# Maturing a Minibinder Against an AsnC/Lrp Ligand-Binding Domain, Replacement by Replacement

The target is a transcription regulator AsnC/Lrp ligand binding domain-containing protein from candidate division MSBL1.

Target sequence: MVIFAGALFLINTRSNATKDVFDSIGNQKGIQKTEMLTGPHDIMALAKTKDMREIKHKLIREIRSIKGVKKTITCLFIEYGSCEATTPPNWMKC

Starting binder sequence: MSKKKFYFEIAVTVDDNDELLDALVEAMEEIMKKLKEGKIEEVEKILREMKEKFGKDDVSIEFQ

In silico complex, binder last:
Amino acid sequence: MVIFAGALFLINTRSNATKDVFDSIGNQKGIQKTEMLTGPHDIMALAKTKDMREIKHKLIREIRSIKGVKKTITCLFIEYGSCEATTPPNWMKC
Amino acid sequence: MSKKKFYFEIAVTVDDNDELLDALVEAMEEIMKKLKEGKIEEVEKILREMKEKFGKDDVSIEFQ
């Protein structure tokens, strides 16, 4: 049995700030992956955790405080089961 | 070769609403605790309560 837990952050930035925000998020402790997007959001960031309270108390506050961040959407996730024999969710690979 | 028969995924989406985020973080932490203890029926109860309480406005809850 495997539990994968964490957060996916979808971030909108000020005009011309996306690159700087992207770099700043990528330097945050706890961020596993960041990507620039071409949809309704500018940046996606993935964090994994063993304690959901770290998402709230640390990562979200630090991301929101980065100059150029306008809005965040947080997707908290828990995946329970085996990753070996199944196709993982689109946002998670084993 | 094994396939997962009870693949269980929870995703909760919230905007910049600190009170709602706080409540959702605590609920998700409780679910993680119950999963680690193997109390699956208690997890199902928490999920139903979350969907009823939070699944109406700026919150999207997915599980299967």

Every structure and every binding outcome below is computed by a prediction model; none has been measured in an assay.

## Trial 1: D22Q/E29Y/L35W

The template, meaning the best design so far, is here the starting binder. All three replacements fall on its helix 1. D22 packs on the target's K56 and forms a salt bridge with it. E29 forms a salt bridge with the target's R53 and an H-bond to the backbone of M52, though it also sits near the acidic D51. L35 packs on the target's Y80.

Binding to the target is what is assessed, and the variant is predicted to bind far more weakly than the template, which stays unchanged. The model settles on no reliable placement, so there are no new contacts to read. Losing two acids that face basic residues may contribute, but the three replacements cannot be separated.

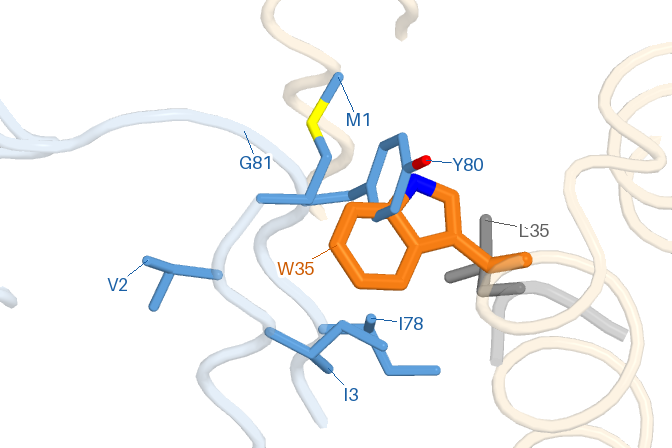
L35W on the binder, laid onto the earlier pose, with target residues M1, V2, I3, I78, Y80 and G81; old side chain gray, new one orange, target residues blue. Only one of the repeated predictions is pictured each time, with dashes for its possible hydrogen bonds; the discussion ignores those that don't recur across predictions.

## Trial 2: F8H/V12K

Both positions lie on the binder's strand 1. F8 pairs with the target's Y80 through a backbone H-bond and packs on the same residue. V12 contributes a backbone H-bond with the target's L76.

Predicted affinity after F8H/V12K stands below that of the template, which is kept. Again the modelled pose is too uncertain to show what the new side chains touch. A plausible reason is that two hydrophobic side chains give way to more polar ones, though either replacement could be responsible.

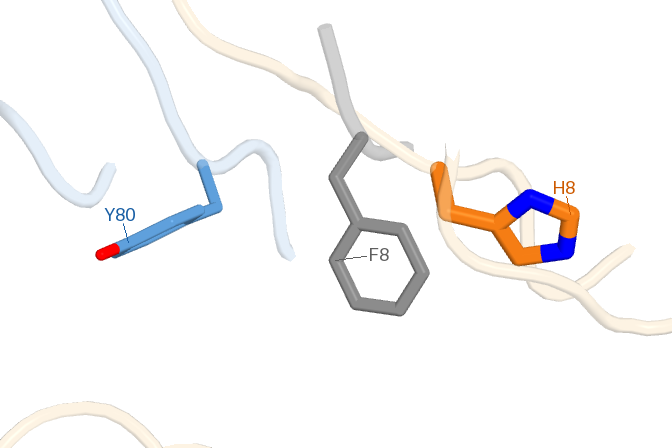
F8H on the binder, laid onto the earlier pose, with target residue Y80.

## Trial 3: K36R

K36, on helix 1, packs on the target's I3.

In the event of K36R, affinity for the target will probably stay about where it is, and the template does not change. R36 gives up the packing on I3 and makes a side-chain H-bond to the backbone of the target's K50. Elsewhere, E9 now packs on the target's E79, while F6 loses its packing on Y80. Since arginine keeps lysine's positive charge, a small effect is unsurprising.

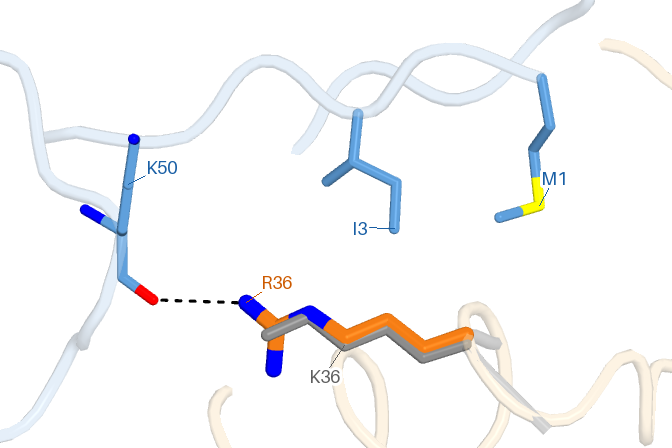
K36R on the binder, with target residues M1, I3 and K50.

## Trial 4: Y7N/L35R

Y7, on strand 1, makes only slight contact with the target's E79 and Y80. L35, on helix 1, packs on the target's Y80.

The predicted affinity of the Y7N/L35R variant is lower than the template's, so neither replacement is carried forward. N7 now packs on the target's C83, and R35 on both I3 and Y80. Contacts are therefore not lacking; the cost may come from putting a charge where a hydrophobic side chain sat, but the pair does not isolate it.

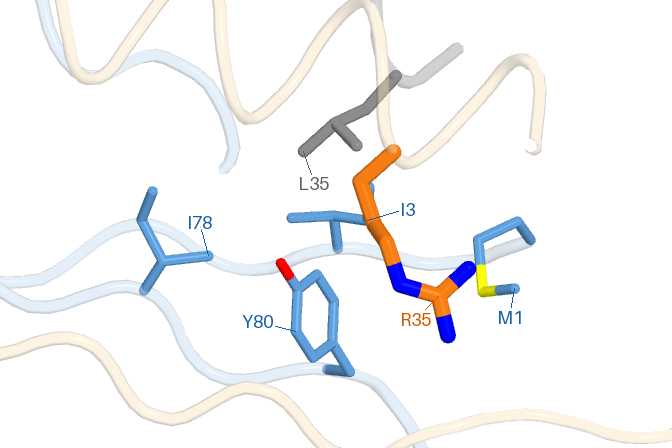
L35R on the binder, with target residues M1, I3, I78 and Y80.

## Trial 5: L21F

L21, on helix 1, packs on the target's I60.

The L21F variant is predicted to bind less strongly than the template, and L21 is retained. Yet F21 reaches more of the target than leucine does, packing on K56, I60, T74 and L76. E29 also gains packing on M52, while M32 loses its packing on K50. These contacts do not explain the result.

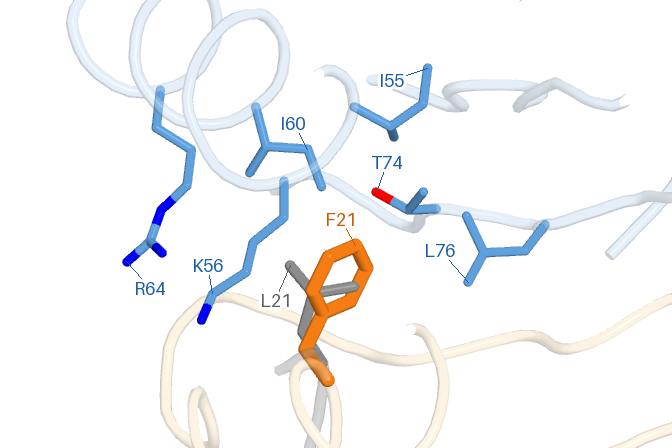
L21F on the binder, with target residues I55, K56, I60, R64, T74 and L76.

## Trial 6: L21W

The same leucine, still packed on the target's I60, is now replaced by tryptophan.

Computed affinity after L21W stands below that of the template, which remains in place. W21 packs on the target's K56, I60, T74 and L76, but the whole pose shifts. I10 moves its backbone H-bond from the target's I78 to L76, and F8 loses both its backbone H-bond with Y80 and its packing there. The likely reason is size: the large ring may fit only by displacing the binder's strand.

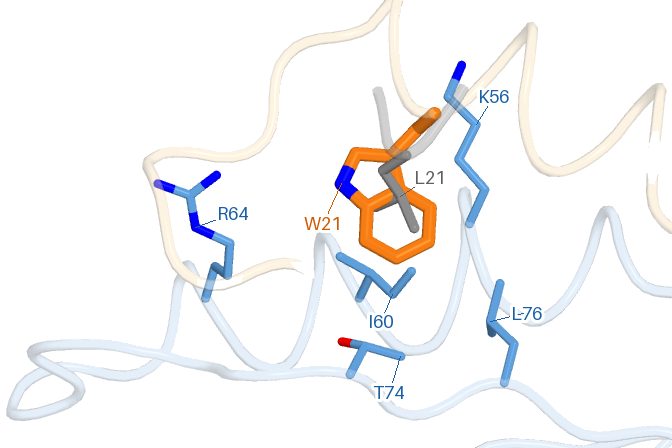
L21W on the binder, with target residues K56, I60, R64, T74 and L76.

## Trial 7: S2N/V12A

S2 lies in a loop with no steady contact to the target. V12, on strand 1, has its backbone H-bond with the target's L76.

In the event of S2N/V12A, affinity will probably hold roughly steady, and the template stays as it was. N2 still finds no steady contact, and A12 keeps the H-bond with L76. That bond belongs to the backbone, which may be why trimming the side chain matters little.

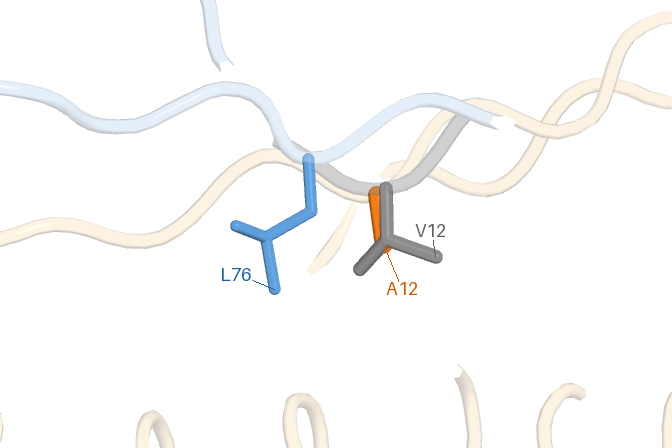
V12A on the binder, with target residue L76.

## Trial 8: E9F/N17D

E9, on strand 1, lightly touches the target's I78 and E79. N17, in the loop before helix 1, has no steady contact.

The E9F/N17D variant's predicted affinity is higher than the template's, so both replacements are carried forward. F9 packs on the target's F77 and E79, while D17 still touches nothing steadily. Nearby, F6 gains packing on P88, Y7 on G81 and F8 on W91. An aromatic ring plausibly suits F77 better than an acid beside E79 does, although N17D is not ruled out as a contributor.

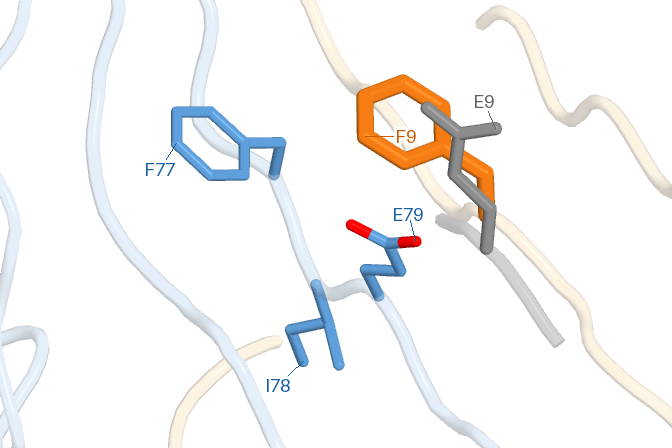
E9F on the binder, with the old binder laid onto the new pose and target residues F77, I78 and E79.

## Trial 9: L24A

L24, on helix 1, makes only marginal contact with the target's L76.

The L24A variant is predicted to bind more strongly than the template, and it becomes the new one. A24 has the same marginal contact with L76, and L21 gains packing on the target's T74. The smaller side chain may let the helix sit more comfortably, but the contacts alone hardly account for the gain.

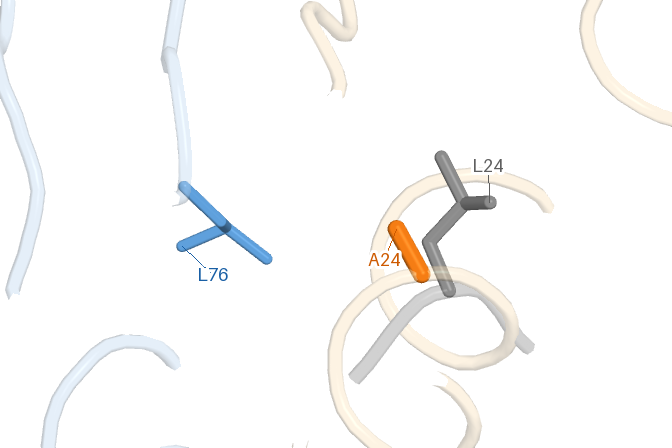
L24A on the binder, with target residue L76.

## Trial 10: K36R/F63L

K36 packs on the target's I3, as before. F63, on strand 2, packs on the target's M92 and C94.

Modelled affinity after K36R/F63L stands about level with that of the template, which is kept. R36 still packs on I3 and adds a side-chain H-bond to the backbone of K50; L63 packs on P88 and M92. D16 gains packing on the target's R64, and E29 on D51. Each replacement preserves the character of its position, one positive and one hydrophobic, which fits the flat result.

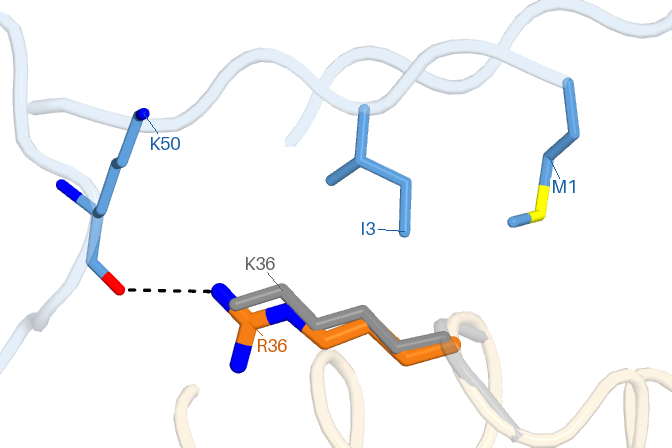
K36R on the binder, with target residues M1, I3 and K50.

## Trial 11: I10V

I10, on strand 1, forms a backbone H-bond with the target's I78.

In the event of I10V, affinity will probably change little, and isoleucine stays in the template. V10 keeps the H-bond and also packs on I78, while E29 regains a salt bridge with the target's R53. Valine is a close, slightly smaller hydrophobic relative, so a similar outcome is reasonable.

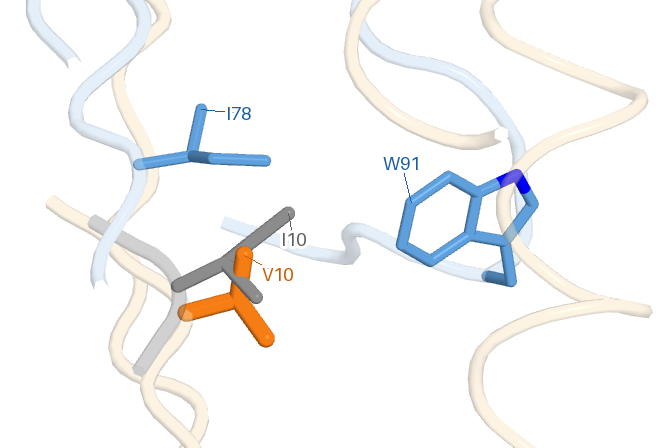
I10V on the binder, with target residues I78 and W91.

## Trial 12: F9R/I10W

F9 packs on the target's F77 and E79. Its neighbor I10 holds the backbone H-bond with I78.

The F9R/I10W variant's affinity is predicted to fall far below the template's, and both replacements are dropped. R9 packs on E79 and forms a salt bridge with it, and W10 keeps the H-bond. E29 gains packing on the target's D51 and R53, and I40 on M92, but on helix 1 L21 loses T74, D22 loses its packing on K56 and M32 loses M52. The bulk of tryptophan may disturb the fit; the new salt bridge, at any rate, does not make up the loss.

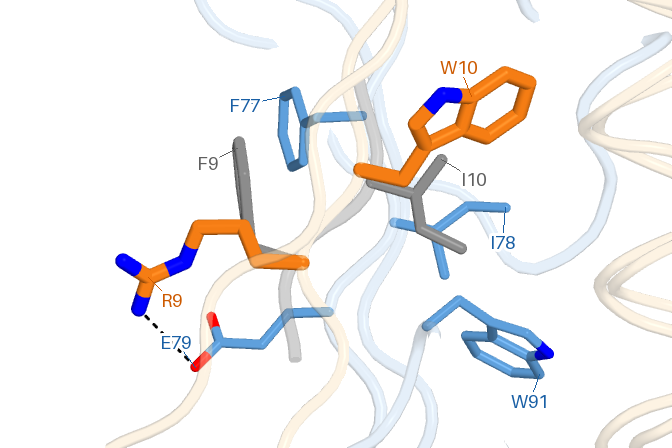
F9R/I10W on the binder, with target residues F77, I78, E79 and W91.

## Trial 13: D57E

D57 sits in a loop without steady contact to the target.

The D57E variant is predicted to bind about as strongly as the template, which does not change. E57 makes no steady contact either, though L35 gains packing on the target's I3. A same-charge replacement away from the interface would be expected to do little.

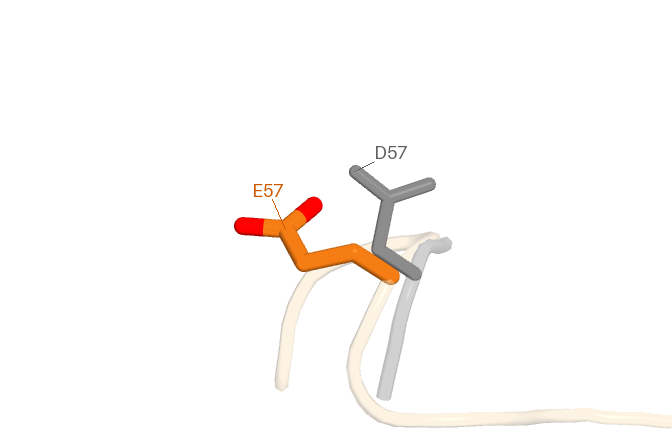
D57E on the binder, with no target residue close enough to be drawn.

## Trial 14: F8M/L21Q/V25L

F8 has its backbone H-bond with the target's Y80 and packs on Y80, W91 and M92. On helix 1, L21 packs on the target's K56, I60 and T74, and V25 on M52 and R53.

Predicted affinity after F8M/L21Q/V25L stands above that of the template, so all three are carried forward. M8 keeps the H-bond and the packing on Y80 and W91. Q21 retains only I60, while L25 packs on M52, I55, K56 and L76. D16 gains packing on R64, and D18 gains a salt bridge with K56 and a backbone H-bond to it. Leucine's extra reach at position 25 is a plausible contributor, but no variant isolates it.

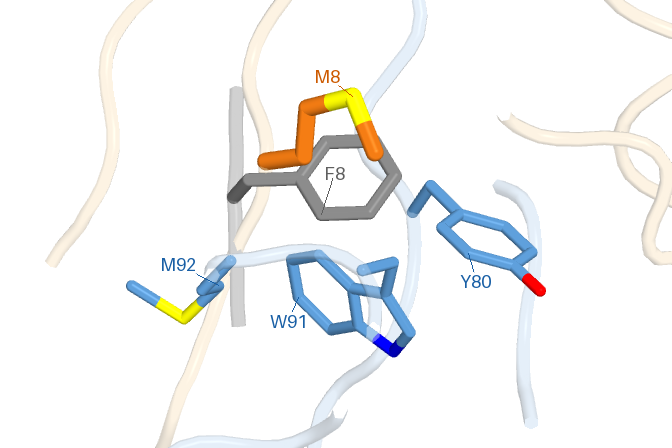
F8M on the binder, with target residues Y80, W91 and M92.

## Trial 15: F6W/D16N/E29D

F6, on strand 1, forms a backbone H-bond with the target's C83 and packs on A85, T87, P88, P89 and M92. D16, in the loop before helix 1, has a salt bridge with R64 and H-bonds to T72. E29 makes its H-bond to the backbone of M52, close to D51.

In the event of F6W/D16N/E29D, affinity will probably decrease, and the template stands. W6 keeps most of the packing and adds H-bonds to the backbone of A85 and T87. N16 retains only an H-bond to T72, and D29 exchanges its M52 bond for a salt bridge with R53. Y7 gains packing on G81. Losing the negative charge opposite R64 is one likely cost, among three changes.

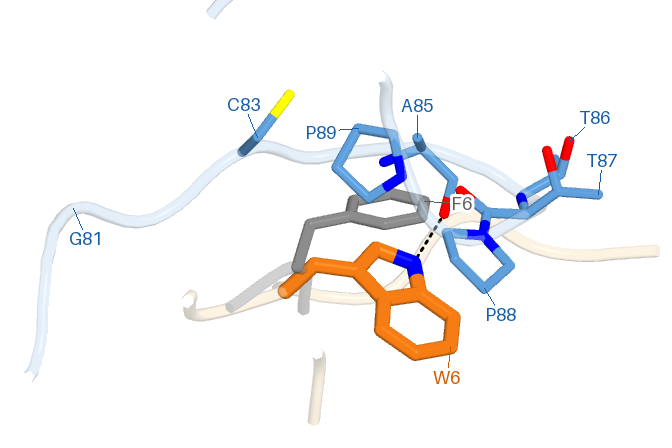
F6W on the binder, with target residues G81, C83, A85, T86, T87, P88 and P89.

## Trial 16: E42D

E42, on helix 2, has no steady contact with the target.

The E42D variant's predicted affinity is much the same as the template's, and E42 stays. D42 makes no steady contact either. The charge is unchanged and the site is off the interface, which fits the lack of effect.

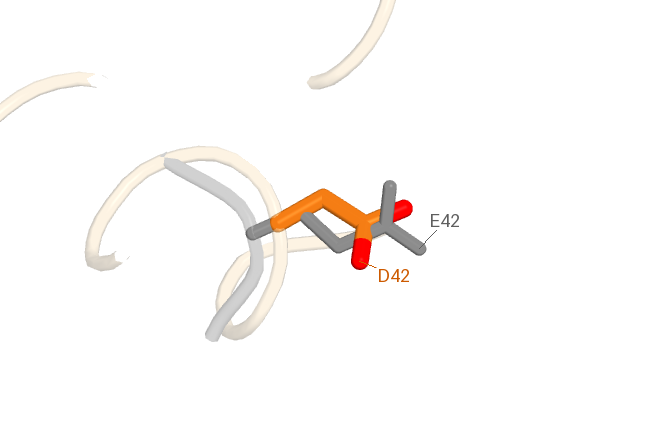
E42D on the binder, with no target residue close enough to be drawn.

## Trial 17: K5V/G38K

K5, on strand 1, packs on the target's E84. G38, in a loop, has no steady contact.

The K5V/G38K variant is predicted to bind less strongly than the template, which is retained. V5 packs on A85 instead, and K38 only grazes M1. F6 gains packing on Y80 but loses T87, K3 loses its packing on A85, and K4 loses its backbone H-bond with A85. Removing a positive charge beside acidic E84 may matter, though G38K is not excluded.

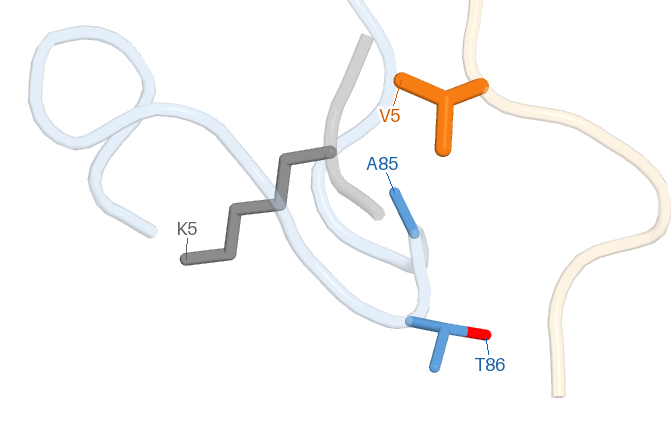
K5V on the binder, with the old binder laid onto the new pose and target residues A85 and T86.

## Trial 18: F6K/I10V/A11T

F6 has the broad packing and the C83 H-bond described above. I10 holds its backbone H-bond with I78, and A11 lightly touches the target's C75, L76 and F77.

Computed affinity after F6K/I10V/A11T stands below that of the template, so none of the three is adopted. K6 has only faint contact with M1, Y80, G81 and S82. V10 keeps its H-bond, T11 packs on C75 and F77, and M32 gains packing on K50. K3 loses its packing on E84 and A85, and K4 its H-bond with A85. Lysine probably cannot replace the hydrophobic packing of phenylalanine, although the other replacements may share in the result.

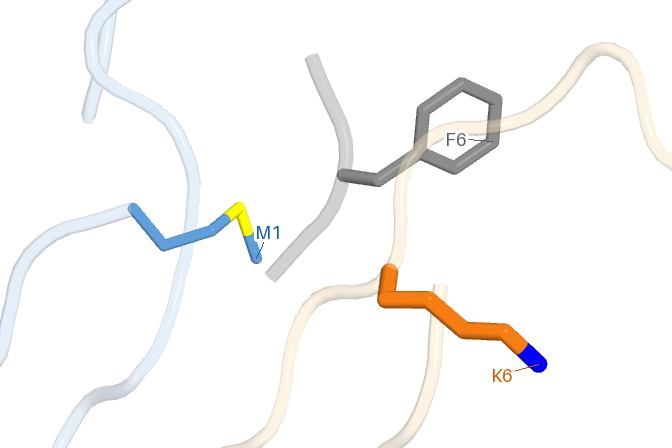
F6K on the binder, with the old binder laid onto the new pose and target residue M1.

## The final design

The best design is the one from trial 14. It carries E9F, N17D, L24A, F8M, L21Q and V25L, and it is predicted to bind far more strongly than the starting binder.

Final binder sequence: MSKKKFYMFIAVTVDDDDELQDAALEAMEEIMKKLKEGKIEEVEKILREMKEKFGKDDVSIEFQ

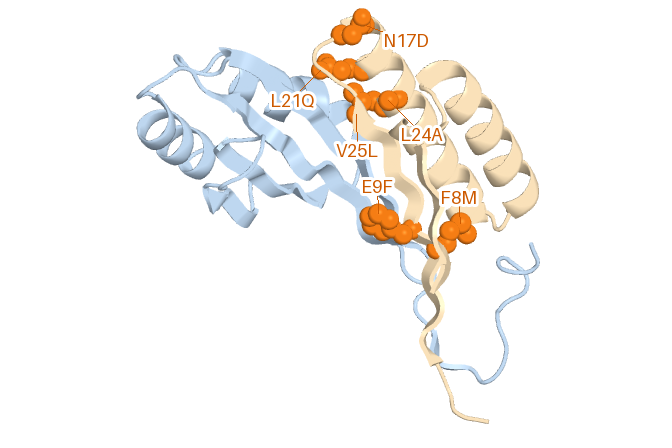
The whole final complex, with the target pale blue, the binder pale orange, and the side chains that differ from the start as orange spheres.

## What this target wants from a binder

The predictions favor a binder strand that pairs with the target's strand at L76, I78 and Y80 and extends to T74, C83 and A85. Positions 4, 6, 8, 10, 12 and 14 supply those backbone H-bonds. Along this strand, hydrophobic side chains serve best: phenylalanine at 6, methionine or phenylalanine at 8, phenylalanine at 9, and isoleucine or valine at 10. Polar or charged replacements at 6, 8 and 9 appear only in variants predicted to be weaker, but always alongside other changes. Position 12 tolerates alanine, at least beside S2N.

Helix 1 needs closer attention to size. Position 21 disfavors phenylalanine and tryptophan, each tested alone, while glutamine is accepted within a favorable combination. Alanine at 24 is favored on its own evidence. Leucine at 25 looks suitable, with its share of the credit unresolved. Leucine at 35 is the safer choice, since tryptophan and arginine there both appear in weaker combinations.

Charge should complement the target. Acids at 16, 18, 22 and 29 face its basic R53, K56 and R64, though position 29 also lies near acidic D51. Lysine at 5 suits E84, and either lysine or arginine serves at 36. A matching charge is not enough by itself, as F9R/I10W suggests. Conservative changes at 42 and 57, away from the interface, are predicted to matter little.